Scientist: The target is a bacterial (2Fe-2S) ferredoxin domain-containing protein.

Target sequence: MGKQDTSDLPNLGDLRHEEQRCLAICAGKKCAKAGSTLILHAAQTALQEVGLDSSTRIVLTRCQDQCEDGPVVTVVPGGYPYLNMRSQDMRPIVTSHIRDGVPVADLLPRRWRRRLERGTE

Starting minibinder: GYRLSLSEIKRIARRVEEEFAKRGYRVVFRVEEDDDDDIFRFIVRIGDEYEFILYFAGNEENYDEYFKVLMSAVKILINQVERRERRRRRR

Predicted structure:
């Protein structure tokens, strides 16, 4: 039996009831190949720089089913999936989305951008 | 350039275990090199009941930065364990 079958890491869906804002970082193999190690470090750094490191959770998850587009960071609540993450993308996400409550539309997939455009009417 | 060996990563993991032991946490790593040369598979046991499988690349960080990454990962996992324990006690 594969070791992946027994991990206690949550799935993204396990976070659907979270009301505290958090960064869900994929710790799966494909995301690791794409550079998720650097994304974890970038998240810690960005949260510390803005003074949110004690109030914002980072959660490590299993594959979020979008790891072909890794690294993946999803912001909850809301389930906003930031794909193809680069380390420099983390600071805008922390400042705009986490601190100010405004998702970074330019970093989101097209489906999410369209959803945000309709919601701002 | 930077490319940590399996033995170097195992030493980092043991250092992380020791740091968390000083803090009162029982953390045990088992580290395996994946079939993909640059990826390491971490089996992280926290206490008696929880086991996590993480994957991290080994070729983009030096020893000190890799240590910080693993320290951060375990801290996050412990927080996840503690939140689960709080929920279970509400039964």
């Amino acid at each position: 039996m594969g070791k992946q079958d027994t991990s206690d890491l949550p799935n993204l869906g396990d976070l659907r009831h979270e009301e505290q804002r958090c960064l869900a970082i994929c710790a799966g193999k494909k995301c690791a190949k794409a550079g998720s190690t650097l994304i974890l470090h970038a998240a810690q750094t960005a949260l510390q720089e803005v003074g949110l490191d004690s109030s914002t959770r980072i959660v490590l998850t299993r594959c979020q089913d979008q790891c072909e587009d890794g690294p993946v960071v999803t912001v909850v609540p809301g389930g906003y999936p930031y794909l193809n993450m680069r380390s420099q993308d983390m600071r805008p996400i922390v400042t705009s989305h986490i601190r100010d409550g405004v998702p970074v539309a330019d970093l989101l997939p097209r489906r999410w951008r369209r959803r945000l455009e309709r919601g701002t009417e | 350039g930077y490319r940590l060996s399996l033995s170097e990563i195992k030493r980092i993991a043991r250092r992380v275990e020791e740091e968390f032991a000083k803090r009162g946490y029982r953390v045990v790593f088992r580290v395996e090199e994946d079939d993909d040369d640059d990826i390491f598979r971490f089996i992280v046991r926290i206490g008696d009941e929880y086991e996590f499988i993480l994957y991290f690349a080994g070729n983009e960080e030096n020893y000190d930065e890799y240590f910080k990454v693993l320290m951060s990962a375990v801290k996050i996992l412990i927080n996840q364990v503690e939140r689960r324990e709080r929920r279970r006690r509400r039964r």

Colleague: All structures and outcomes here are computed predictions, with no experimental check.

Scientist: The first binder variant is D34W/E51R/R84K. Asp34 forms a salt bridge with target Lys29, while Glu51 and Arg84 hydrogen-bond to the backbone of target Asp8. What happens?

Colleague: Predicted binding is about the same, so the starting design remains the parent. Trp34 rests against Lys29 without the salt bridge, and Lys84 only grazes Asp8. Arg51 keeps the backbone bonds and pairs with target Asp5, so gains may offset losses.

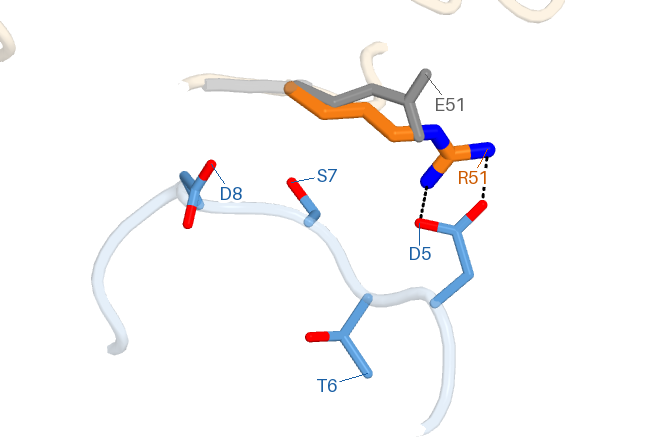
E51R beside target Asp5, Ser7 and Asp8, with the old side chain in gray, the new one in orange and target residues in blue. Throughout, dashed lines are the polar contacts of just the one model drawn; a bond that most other predictions lack is treated as absent in the text.

Scientist: What about I39V/E49N/I53L? Ile39 packs against target Ala32 and Lys33, Glu49 brushes target Asp8, and Ile53 both packs against target Ser7 and bonds to it through the backbone.

Colleague: There is no real change in predicted binding. Val39 and Asn49 keep the old contacts. Leu53 loses the packing but retains the backbone bond, which may be what matters there.

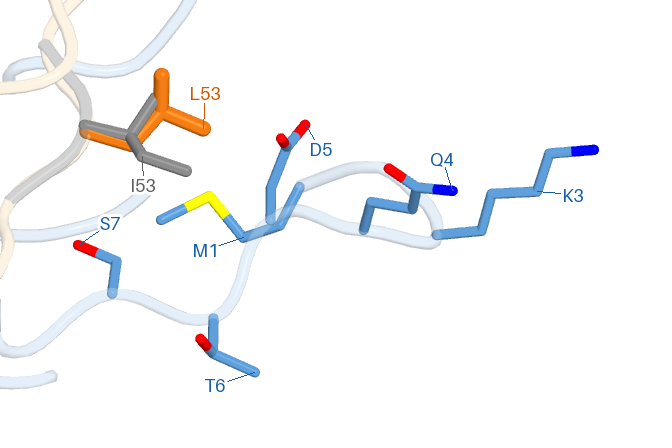
I53L near target Gln4, Thr6 and Ser7.

Scientist: Next is F52W/A57E/R87K. Phe52 lies against target Asp8 and Leu9, the backbone of Ala57 bonds to target Thr37, and Arg87 forms a salt bridge with target Glu18.

Colleague: Predicted binding is far weaker. Trp52 keeps only Leu9, Glu57 meets target Lys33 instead of Thr37, and Lys87 has no stable partner. Binder Glu51 also loses its backbone bonds to Asp8. The larger side chains may unseat the binder's third strand, though no single substitution can be blamed.

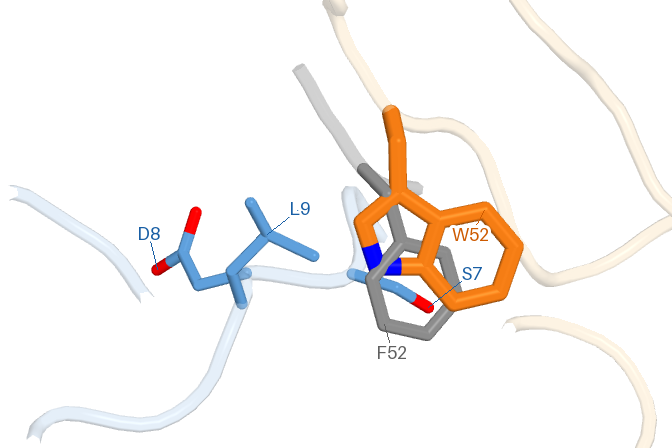
F52W with target Ser7, Asp8 and Leu9.

Scientist: F52M/A57I/Q80S revisits two of those positions. Gln80, in the binder's second helix, packs against target Val59 and bonds to the backbone of target Leu60.

Colleague: Predicted binding holds roughly level. Met52 keeps both Asp8 and Leu9, perhaps because it is flexible and still hydrophobic. Ile57 and Ser80 make only glancing contacts, so the hydrogen bonds lost at those positions seem dispensable here.

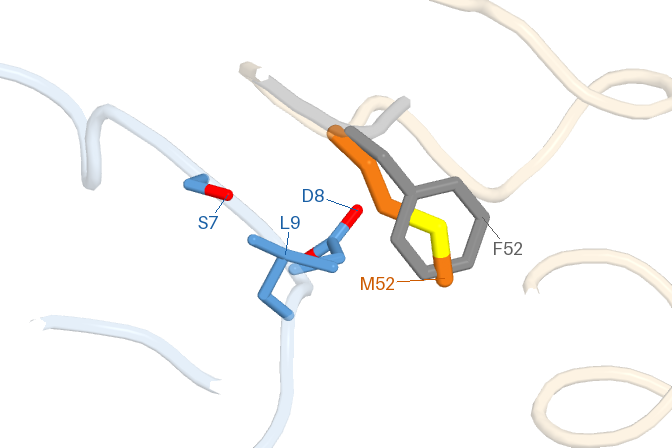
F52M with target Ser7, Asp8 and Leu9.

Scientist: And L54Y/I76Y/R84K? Leu54 touches target Leu9 and Leu60, Ile76 touches target Leu40, Ile58 and Leu60, and Arg84 has its bond to Asp8.

Colleague: That set is predicted to impair binding, and the binder shifts on the target. Tyr76 adds target Val59 and a bond to the Leu60 backbone, but Tyr54 loses Leu9, Lys84 disengages, and binder Glu51 loses its bonds to Asp8. The tyrosines may be too bulky for this hydrophobic patch.

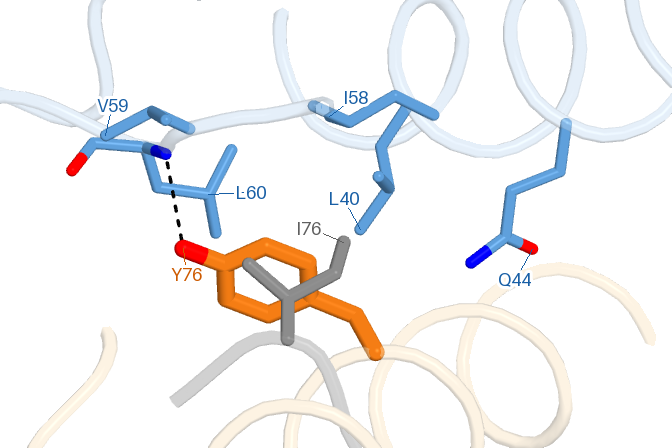
I76Y among target Leu40, Ile58, Val59 and Leu60.

Scientist: What does N59K do? Binder Asn59 is in a loop, with no consistent target contact.

Colleague: It leaves predicted binding essentially unchanged. Lys59 finds no partner either, which probably explains why.

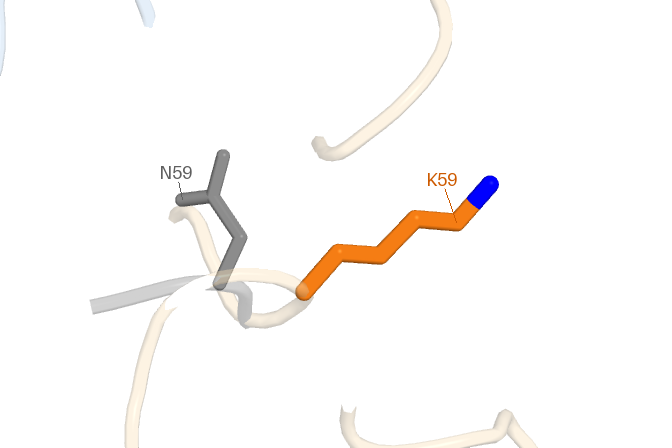
N59K, with no target residue close enough to show.

Scientist: Next door is E60F. Binder Glu60 just brushes target Leu38.

Colleague: Predicted binding stays about level, so the parent stays too. Phe60 packs against target Thr37 and Leu38, and binder Ser72 gains a hydrogen bond to target His41. A ring should suit that surface, but the contacts bring no clear benefit.

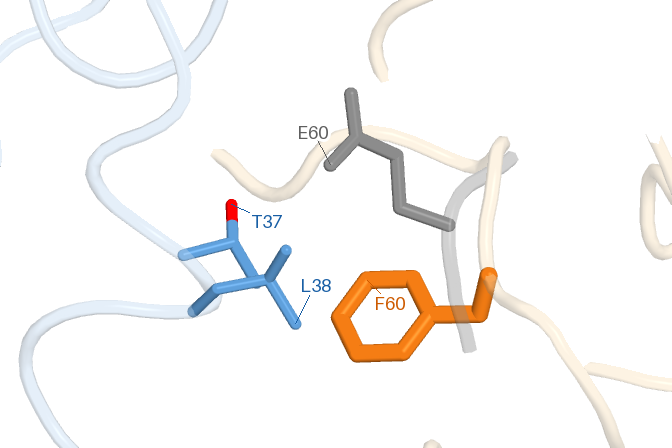
E60F beside target Thr37 and Leu38.

Scientist: How about R30S/Y50W/Q80N? Arg30 has no lasting target contact, Tyr50 grazes target Asp8, and Gln80 engages target Val59 and Leu60.

Colleague: Binding is predicted to be much the same. Ser30 stays out of contact, and Trp50 packs against Asp8. The shorter Asn80 only skims target Pro10, and binder Leu77 loses Leu60. Again, Gln80 looks replaceable.

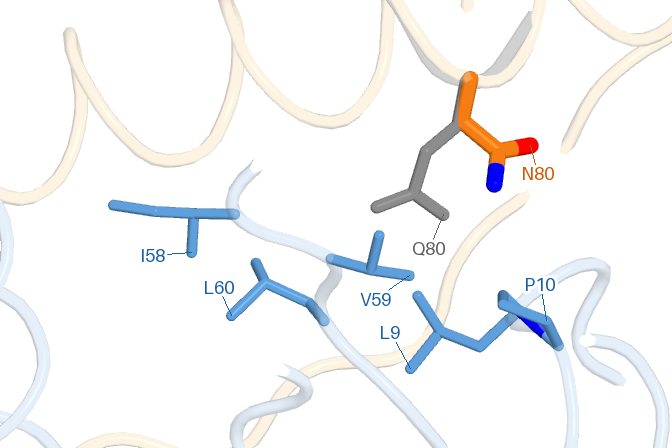
Q80N near target Pro10, Val59 and Leu60.

Scientist: Then comes Y50Q/I76L/R83Y. Tyr50 is at the edge of Asp8, and Ile76 is on the hydrophobic patch. Arg83 forms a salt bridge with target Glu18, but also lies against the like-charged target Arg57.

Colleague: Predicted binding is weaker. Gln50 packs against Asp8, Leu76 keeps the same partners, and Tyr83 touches Arg57 and Glu18, hydrogen-bonding to the latter. Losing the salt bridge may cost more than relieving the repulsion saves, or leucine may fit less well. This variant cannot separate the causes.

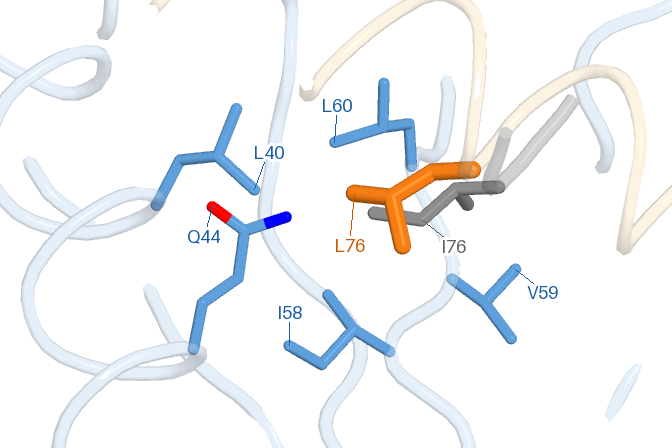
I76L among target Leu40, Ile58 and Leu60.

Scientist: What about D38E? Asp38 is a binder loop residue with no regular target partner.

Colleague: It makes little difference to predicted binding. Glu38 keeps the charge and still has no stable contact.

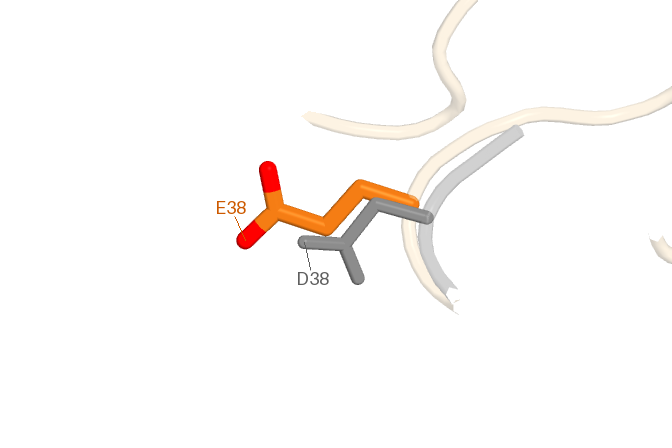
D38E, with no target residue near enough to draw.

Scientist: Now take E49R/I53L/E60F. In the parent, Glu49 brushes target Asp8, Ile53 contacts target Ser7, and Glu60 brushes target Leu38.

Colleague: This combination is predicted to improve binding, and it becomes the parent. Arg49 still only grazes Asp8, Leu53 keeps the backbone bond to Ser7, and Phe60 covers target Thr37 and Leu38. In the binder's second helix, Val69 and Ser72 gain contacts with target His41, and Ala73 with target Leu40. A positive charge near Asp8 might help, but E60F alone was neutral and E49R is never isolated, so the credit belongs to the set.

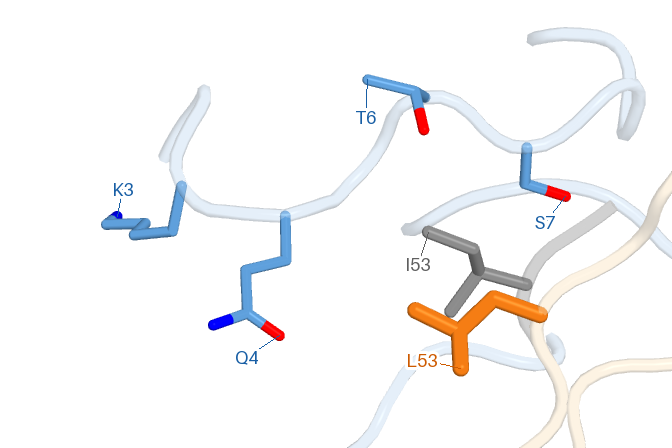
I53L near target Gln4, Thr6 and Ser7.

Scientist: On that parent, what does I39L do? Ile39 sits against target Ala32 and Lys33.

Colleague: Predicted binding hardly moves, so Ile39 stays. Leu39 trades Ala32 for target Lys29 while keeping Lys33, apparently an even exchange.

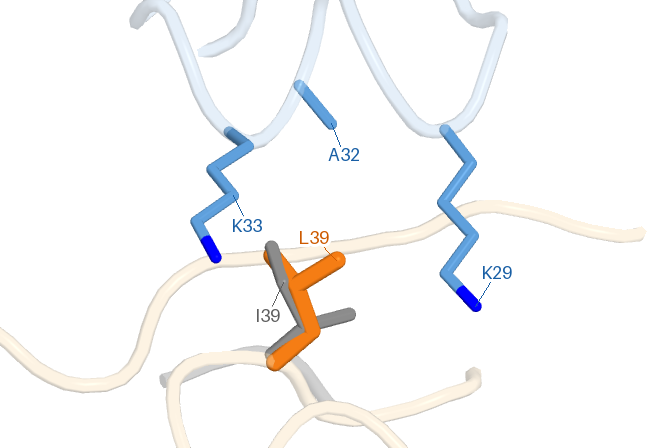
I39L beside target Lys29, Ala32 and Lys33.

Scientist: And V69L? Val69, in the binder's second helix, touches target Thr37 and His41.

Colleague: Predicted binding is stronger, and this is the new parent. Leu69 keeps Thr37 and contacts target Leu40 in place of His41. Binder Leu54 and Tyr55 gain packing and a backbone bond, respectively, with target Ala27, and binder Asp36 pairs with target Lys29. The longer side chain probably fills the hydrophobic surface better, even though binder Ser72 loses its hydrogen bonds to the target.

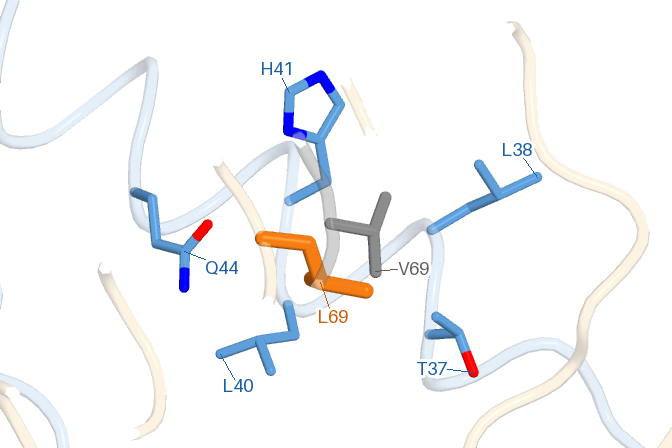
V69L among target Thr37, Leu40 and His41.

Scientist: What about I39L with Leu69 in place? Ile39 still touches target Ala32 and Lys33.

Colleague: Here it is predicted to impair binding. Leu39 keeps both and adds target Lys29, but binder Asp34 loses its packing on Lys29, and binder Leu54 and Tyr55 lose their Ala27 contacts. Leucine may disturb an arrangement that the previous parent lacked, which would explain why it was tolerated there.

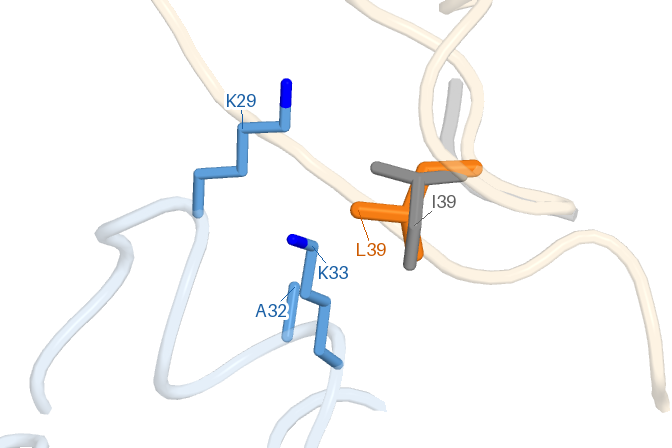
I39L with target Lys29, Ala32 and Lys33.

Scientist: Next is L54I. Binder Leu54 now touches target Leu9, Ala27 and Leu60.

Colleague: Predicted binding is comparable, and the parent is kept. Ile54 loses Leu60 but holds Leu9 and Ala27, suggesting that a similarly sized aliphatic side chain is enough.

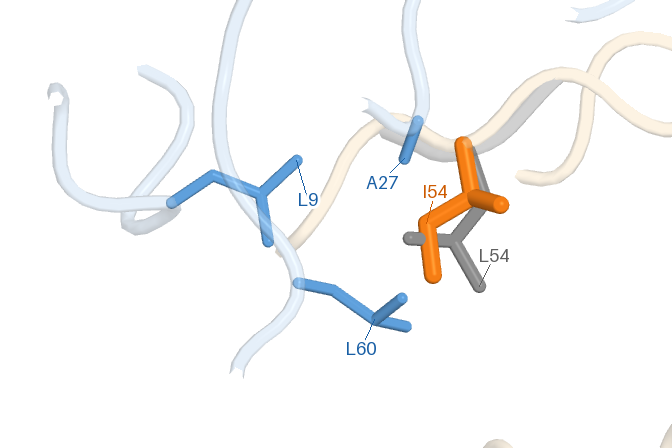
L54I among target Leu9, Ala27 and Leu60.

Scientist: And F56I, on the same strand? Binder Phe56 packs against target Thr37 and Leu40.

Colleague: Binding is predicted to be much weaker. Ile56 reaches only Thr37. Binder Leu54 and Tyr55 lose their Ala27 contacts, and Phe60 loses target His41. The ring probably anchors this region by filling space that isoleucine cannot.

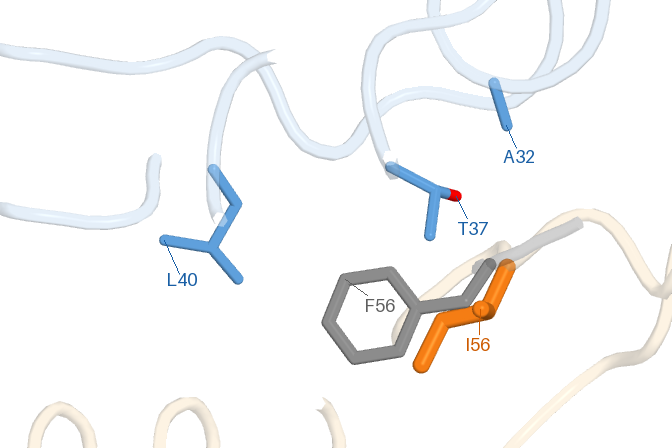
F56I near target Ala32, Thr37 and Leu40.

Scientist: What about I39L/N59K/I76V? Ile39 touches target Ala32 and Lys33, Asn59 has no steady partner, and Ile76 touches target Ile58 and Leu60.

Colleague: These substitutions are predicted to impair binding. Leu39 adds target Lys29, Val76 adds target Val59, and Lys59 stays unengaged. Binder Asp34 and Asp36 lose contacts with Lys29, and Leu54 loses target Ala27. I39L alone weakens predicted binding in this parent, so I76V need not be at fault.

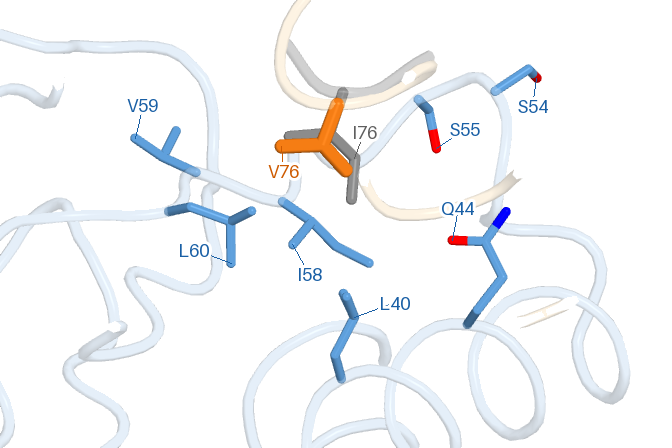
I76V among target Ile58, Val59 and Leu60.

Scientist: Which design is best overall?

Colleague: The one carrying E49R/I53L/E60F/V69L. Its predicted binding is far stronger than the starting design's, and its interface is modelled with confidence.

Final sequence: GYRLSLSEIKRIARRVEEEFAKRGYRVVFRVEEDDDDDIFRFIVRIGDRYEFLLYFAGNFENYDEYFKLLMSAVKILINQVERRERRRRRR

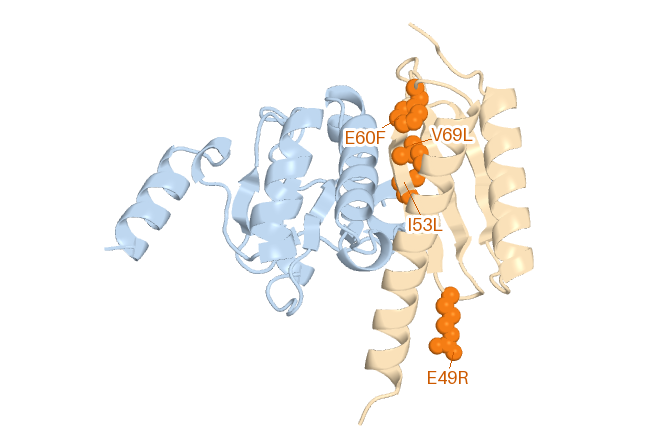
The final complex, with the target in pale blue, the binder in pale orange and the side chains that differ from the start as orange spheres.

Scientist: So what does this target want from a binder?

Colleague: The predictions favor a strand, binder positions 51 to 57, whose backbone bonds to target Ser7, Asp8, Ala27 and Thr37, supported by well-fitted hydrophobic side chains. The clearest preferences are phenylalanine at binder position 56 and leucine at 69, both against target Thr37 and Leu40. Position 54 accepts leucine or isoleucine, and 52 appears to accept phenylalanine or methionine. Ile76 covers target Ile58 and Leu60, and no variant replacing it does as well, although all carry other substitutions. Phe60 shows a benefit only alongside Arg49 and Leu53.

Around the edge, the best model has binder Asp34 and Asp36 pairing with target Lys29, Ile39 against target Ala32 and Lys33, and Arg83 pairing with target Glu18. Binder positions 38, 59 and 80 look tolerant. The predictions argue against isoleucine at 56, leucine at 39 once Leu69 is present and, less certainly, bulky replacements at 52, 54 and 76 in combinations that break the backbone bonds to target Asp8.